Designing a minibinder against a DUF4777 domain-containing protein from Glossina

The target, a Glossina DUF4777 domain-containing protein, is represented by this sequence: MPVKVSKQIKDVVMRSLKELREPASYAVIVNHIADKTGIHPEVITMWTPRALNTFIQHGFVEKIEDKYQLAQSGRDAQASSDRS

The starting minibinder has 94 residues: MPKSWEERFEDYAKNIYDYFNSEAEGPGKELFAKLLEDILDAIVDSYYNGNKEALKEFNDLFLEMMAEVRKNGADEEFLREIKEKYLEIKKKHQ

The starting site is largely nonpolar. The binder's second helix lies against target V3, I9, I39, V43, M46 and W47, its first helix reaches target Y26, V30 and T45, and its third meets target H40 and E42. All structures are computed, and every effect on binding is a judgment drawn from a structure prediction model's rating of the interface, not a measurement. Below, residues belong to the binder unless labelled as the target's.

The first variant carries W5F, in the first helix, where tryptophan only grazes target A27 and N31. By the model it is more likely to bind, and it becomes the current lead. F5 has no steady partner, so its contacts do not explain the gain, although E6 now meets target Y26 and N59 hydrogen-bonds to the backbone of target H40.

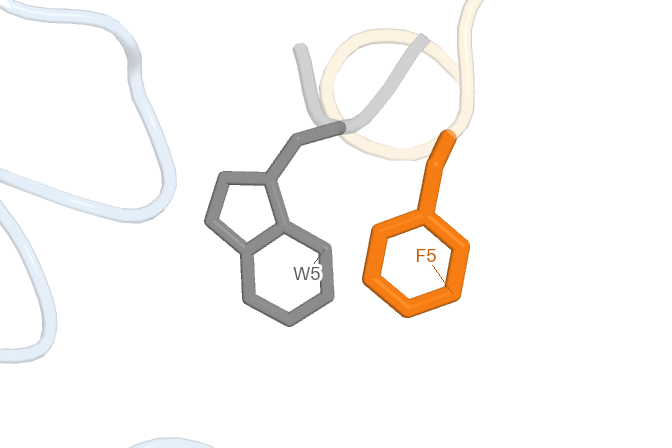
W5F, with the old side chain gray and the new one orange; target residues, blue in close-ups, are too distant to appear here. Here and below, any dashes link polar atoms that lie close in one sampled model; the text counts only contacts that most of the models share.

F20M replaces a strand residue that has no lasting contact with the target. Predicted binding is about the same, and the lead is kept. Methionine finds no partner either.

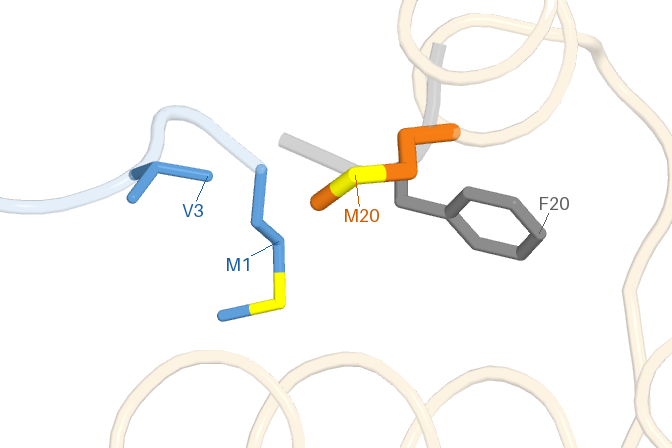
F20M beside target M1 and V3.

N21H and L36F change a strand residue that brushes target M1 and a second-helix leucine resting on target V3 and M46. The model finds this pair far less likely to bind, and it is dropped. No reliable complex emerges; a ring may crowd position 36, but the two effects cannot be separated.

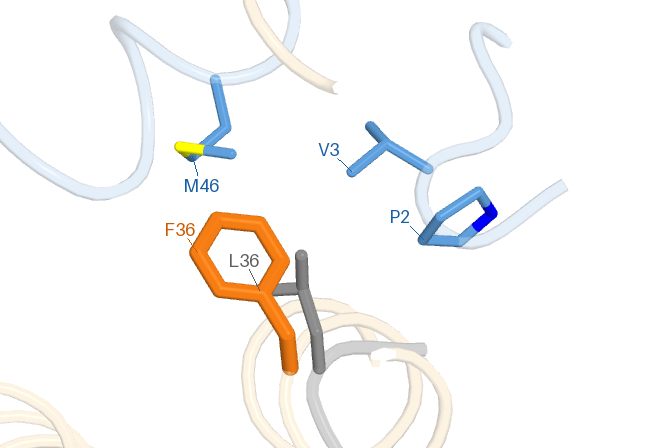
L36F, laid onto the earlier pose, with target P2, V3 and M46.

F20M returns together with L63F, at a third-helix position lying against target H40 and E42. This variant is more likely to bind, by the model, and both substitutions are carried forward. F63 keeps the same partners, M20 reaches target V3, and Y17 meets target M46. Since F20M alone was neutral, the gain probably needs L63F, alone or in combination.

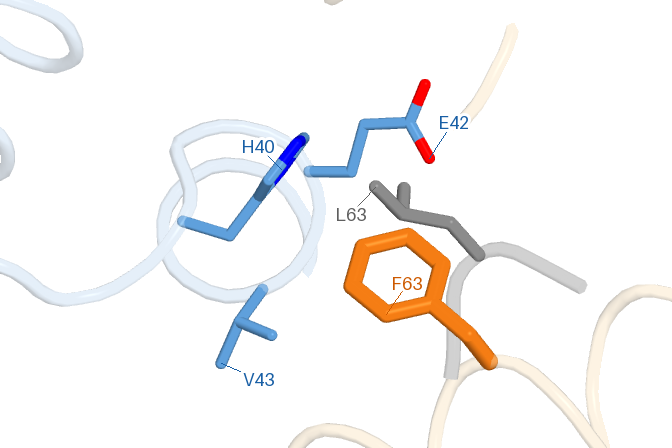
L63F with target H40, E42 and V43.

Y12L removes a first-helix ring that sits on target T45 and M46. Binding becomes far less likely in the model, so tyrosine stays. Leucine touches target E42 instead, and Y17 loses target M46, suggesting that the larger ring helps seat its neighbours.

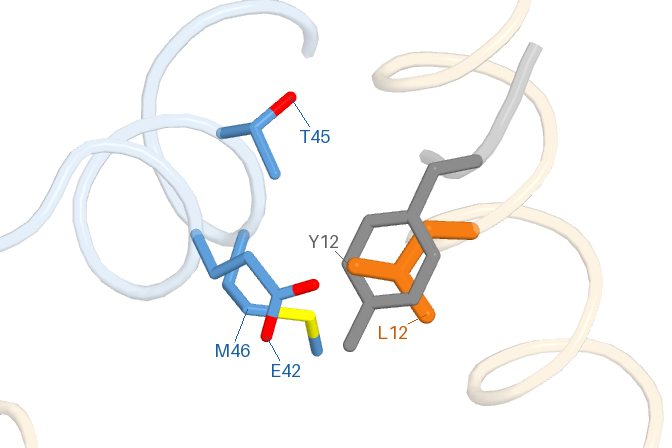
Y12L with target E42, T45 and M46.

E10R and E37P replace two glutamates: E10 touches target Y26, while E37 lies on target V3 and K4 and hydrogen-bonds to the latter's backbone. The variant is predicted less likely to bind and is set aside. R10 sits near the like charge of target K63, and P37 loses contact. Repulsion, proline's disturbance of the second helix, or both could be responsible.

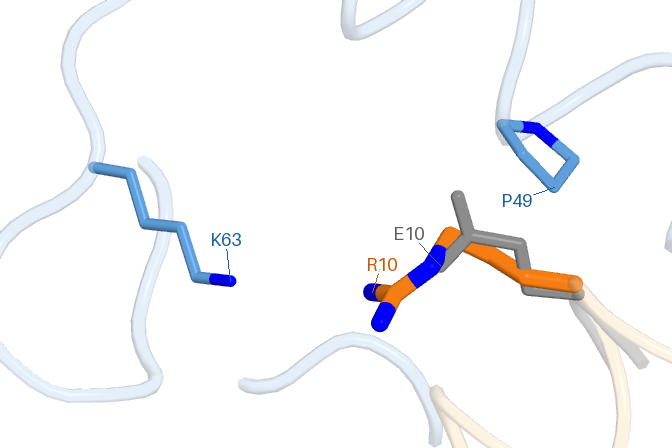
E10R with target P49 and K63.

F9H alters a first-helix ring nestled among target Y26, V30, P41 and T45. The model rates it less likely to bind, and F9 is retained. Histidine touches only target P41 and E42, perhaps because a smaller, polar ring covers nonpolar surface poorly.

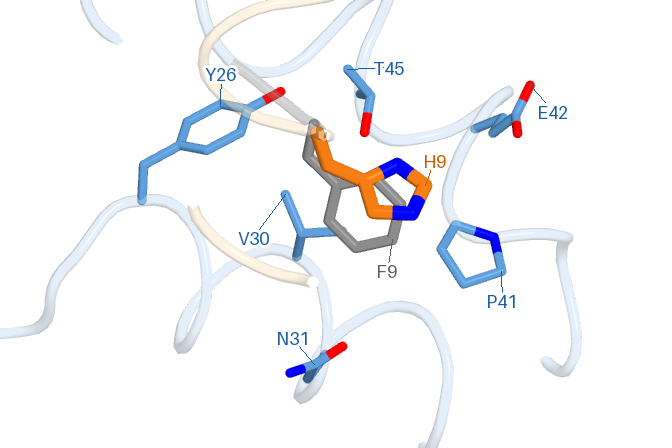
F9H with target Y26, V30, N31, P41, E42 and T45.

N59Q lengthens a third-helix amide that lightly touches target H40 and V43. More likely to bind by the model, it becomes the current lead. Glutamine rests on target I39 and hydrogen-bonds to the backbone of target H40, its extra methylene plausibly supplying the reach.

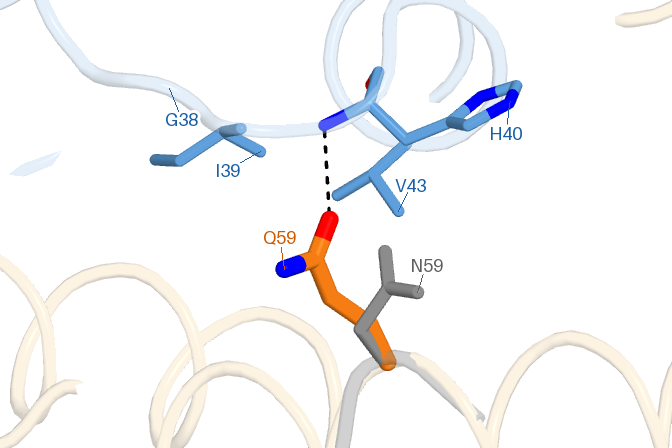
N59Q with target G38, I39, H40 and V43.

N21Y and D45Q affect peripheral residues, the former skimming target M1 and P2, the latter target Q8. The predicted likelihood of binding hardly moves, and neither is kept. Y21 settles against target M1 to no evident benefit, while Q45 remains marginal.

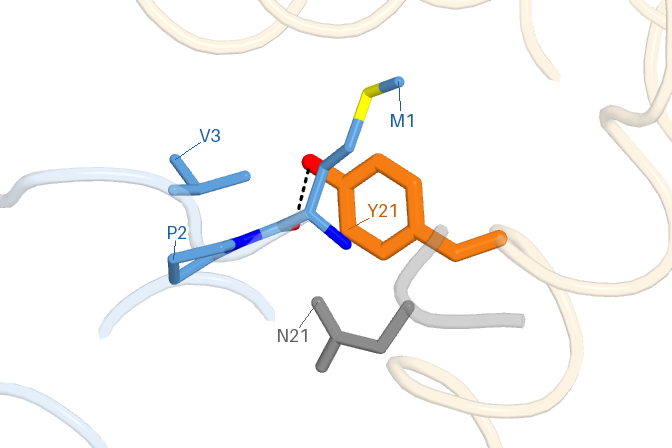
N21Y with target M1, P2 and V3.

L36Q and L55F replace a leucine lying on target V3 and a third-helix leucine just reaching target I39. By the model, binding is far less likely, and the lead stands. The complex cannot be placed with confidence. A polar group at 36 or extra bulk at 55 might disrupt packing.

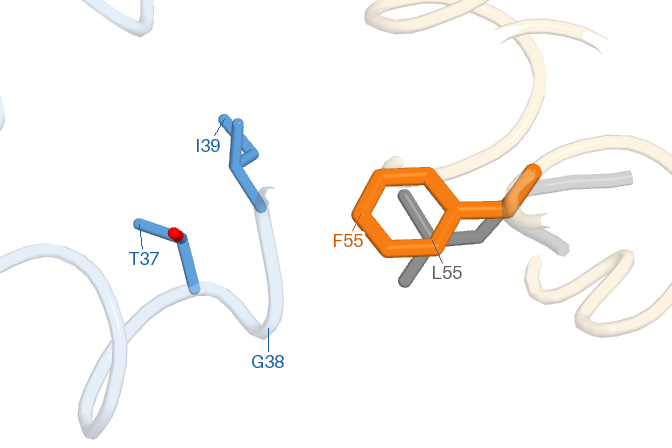
L55F with target T37, G38 and I39.

S22V changes a strand serine with no steady partner, while F63L restores leucine against target H40 and E42. The model makes this variant far more likely to bind, and it becomes the current lead. L63 keeps those partners, and V22 touches target V3 and pairs backbone to backbone with target M1. The binder also shifts, bringing F5 onto target M14, F60 and S73. Valine favors extended strands and may stabilize the pairing, although neither substitution is tested alone.

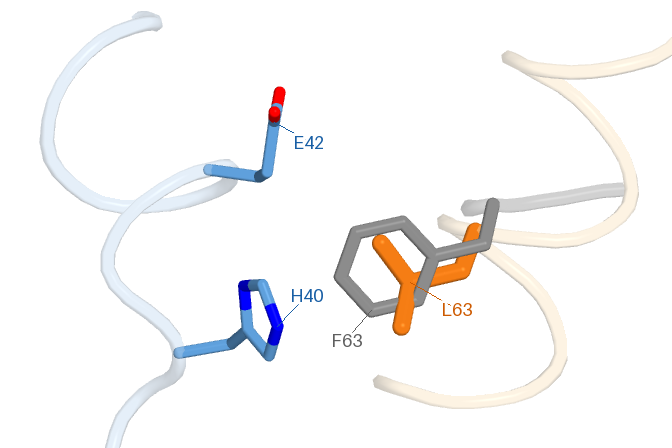
F63L with target H40 and E42.

M20F revisits a residue that now pairs with the backbone of target V3 and nestles among target V3, V5, M46, W47 and R50. The variant is about as likely to bind, by the model, so methionine stays. Phenylalanine preserves these contacts, suggesting that either large nonpolar side chain serves.

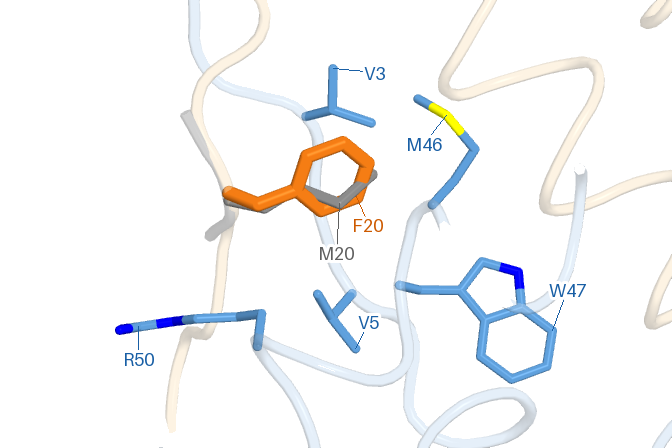
M20F with target V3, V5, M46, W47 and R50.

F5N replaces the ring now resting on target M14, F60, S73 and G74. Predicted binding is far less likely, and F5 remains. Asparagine holds no steady contact, the binder moves, and R8 loses target F60 and S73. The ring appears to anchor the first helix on a nonpolar patch that a small amide cannot cover.

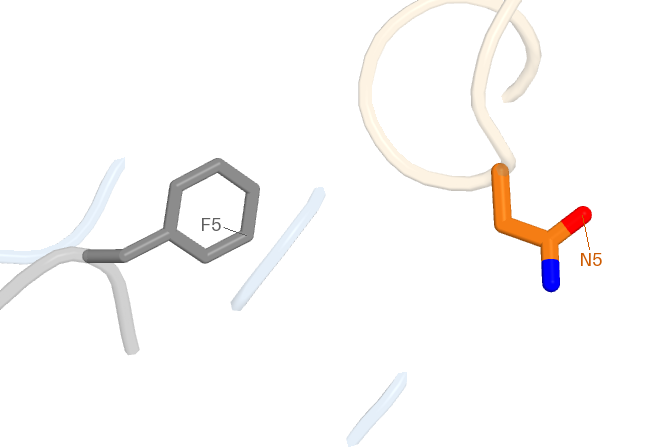
F5N, with no target residue near enough to draw.

Y19F and E37D come together. Y19 lies along target P2, V3 and K4, its backbone hydrogen-bonded to target R50, and E37 holds target V3 and K4. The model judges the pair far less likely to bind, and it is discarded. F19 loses contact, D37 scarcely reaches, and a shift pulls F5 off its patch. The missing hydroxyl, the shorter acid or both may matter.

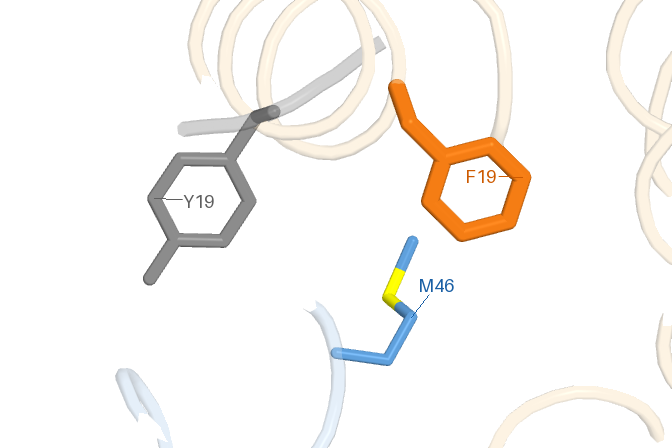
Y19F with target M46.

A13N puts an amide where a first-helix alanine touches target K7. The model sees little difference in the likelihood of binding, and alanine is kept. N13 hydrogen-bonds to target K10, D11 and the backbone of target K7, but F9 and K14 lose packing nearby, which may cancel the gain.

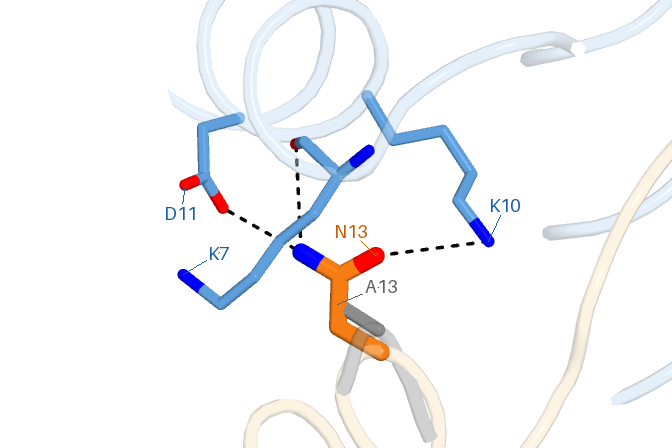
A13N with target K7, K10 and D11.

E37D, again shortening the acid beside target V3 and K4, is paired with Y48H, whose second-helix tyrosine covers target Q8 and V12. This variant is less likely to bind, by the model, and is not adopted. D37 keeps the backbone hydrogen bond and forms a salt bridge with target K4, but H48 loses target V12 and D41 loses target S6. The new charge pairing apparently fails to compensate.

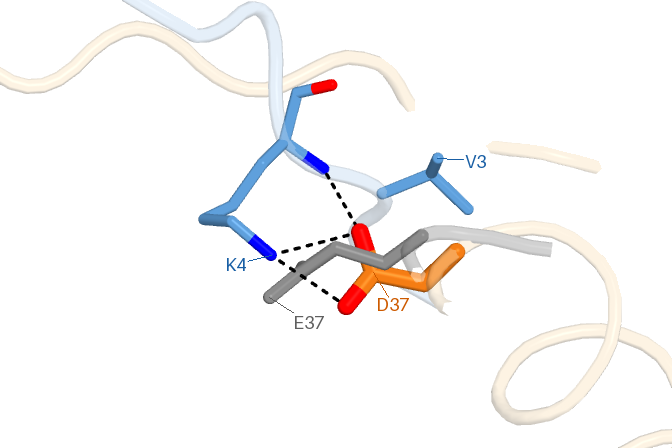
E37D with target V3 and K4.

A13L and Y48K replace the alanine on target K7 and the tyrosine on target Q8 and V12. Binding is predicted to be about equally likely, leaving the lead unchanged. L13 adds target K10, while K48 gives up target V12. The effects may offset each other, or both may be small.

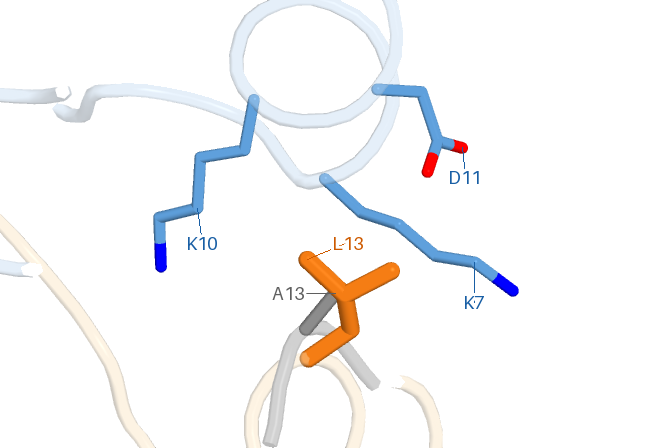
A13L with target K7, K10 and D11.

L40F enlarges a second-helix residue lying against target W47. By the model it is about as likely to bind, and leucine stays. The ring also reaches target V3, V43 and M46, but V44 loses target I9 and Y47 loses target I39, so the bulk seems merely to redistribute packing.

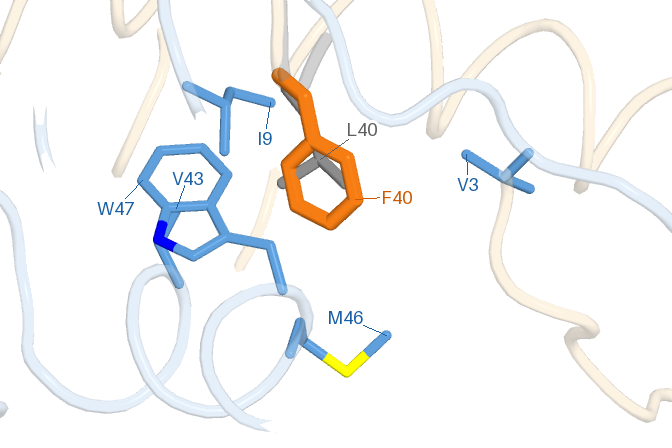
L40F with target V3, I9, V43, M46 and W47.

D18A is combined with L36P. The loop residue D18 pairs with the backbone of target V5, forms a salt bridge with target K10 and touches target T54, while L36 rests on target V3 and M46. The model rates the variant far less likely to bind, and the lead is retained. Neither new residue holds a contact, and the binder shifts, displacing F5. Both the lost charge and a proline within a helix are plausible causes.

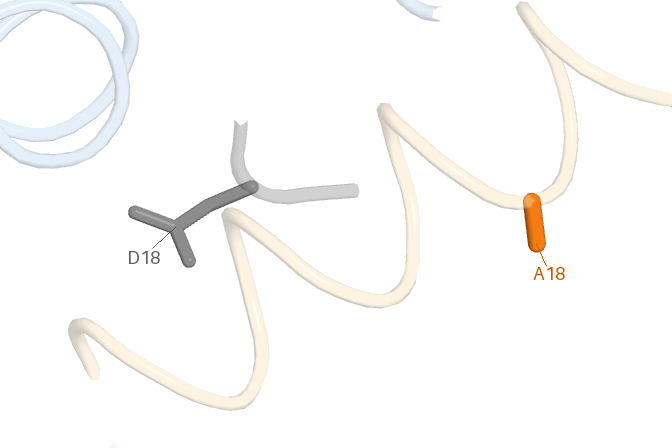
D18A, with no target residue near enough to draw.

The best design carries W5F, F20M, S22V and N59Q and, by the model, is far more likely to bind than the start: MPKSFEERFEDYAKNIYDYMNVEAEGPGKELFAKLLEDILDAIVDSYYNGNKEALKEFQDLFLEMMAEVRKNGADEEFLREIKEKYLEIKKKHQ

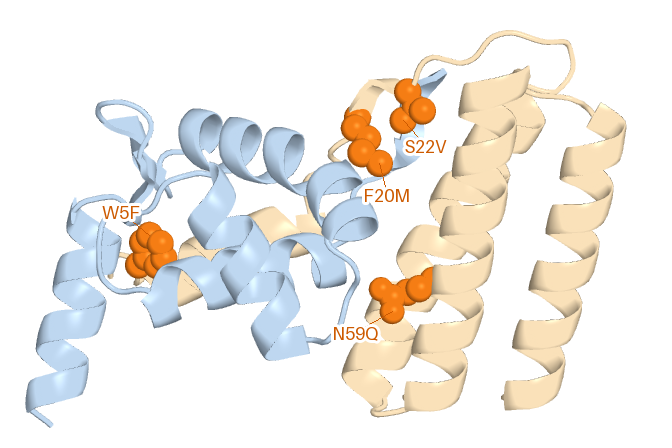
The final complex, with the target pale blue, the binder pale orange and side chains that differ from the start as orange spheres.

The predictions favor a binder whose residues 18 to 22 pair backbone to backbone with target M1, V3 and V5, with valine at 22 and methionine or phenylalanine at 20. In this confidently modelled complex, the aromatic F5, F9 and Y12 together cover target M14, F55 and F60. Nonpolar L36, L40, I43, V44 and F62 cover the surface around target V43, M46 and W47, and glutamine at 59 reaches the backbone of target H40. D18 and R70 supply opposite charges to target K10 and E42, respectively.

The predictions disfavor the smaller or more polar replacements tried at 5, 9 and 12, though the latter two were tested before the binder shifted. They also argue for keeping D18, Y19, L36 and E37 and avoiding proline in the second helix, on evidence from paired substitutions only. Positions 13 and 40 tolerate larger side chains, but contacts gained there come with losses nearby and bring no predicted benefit.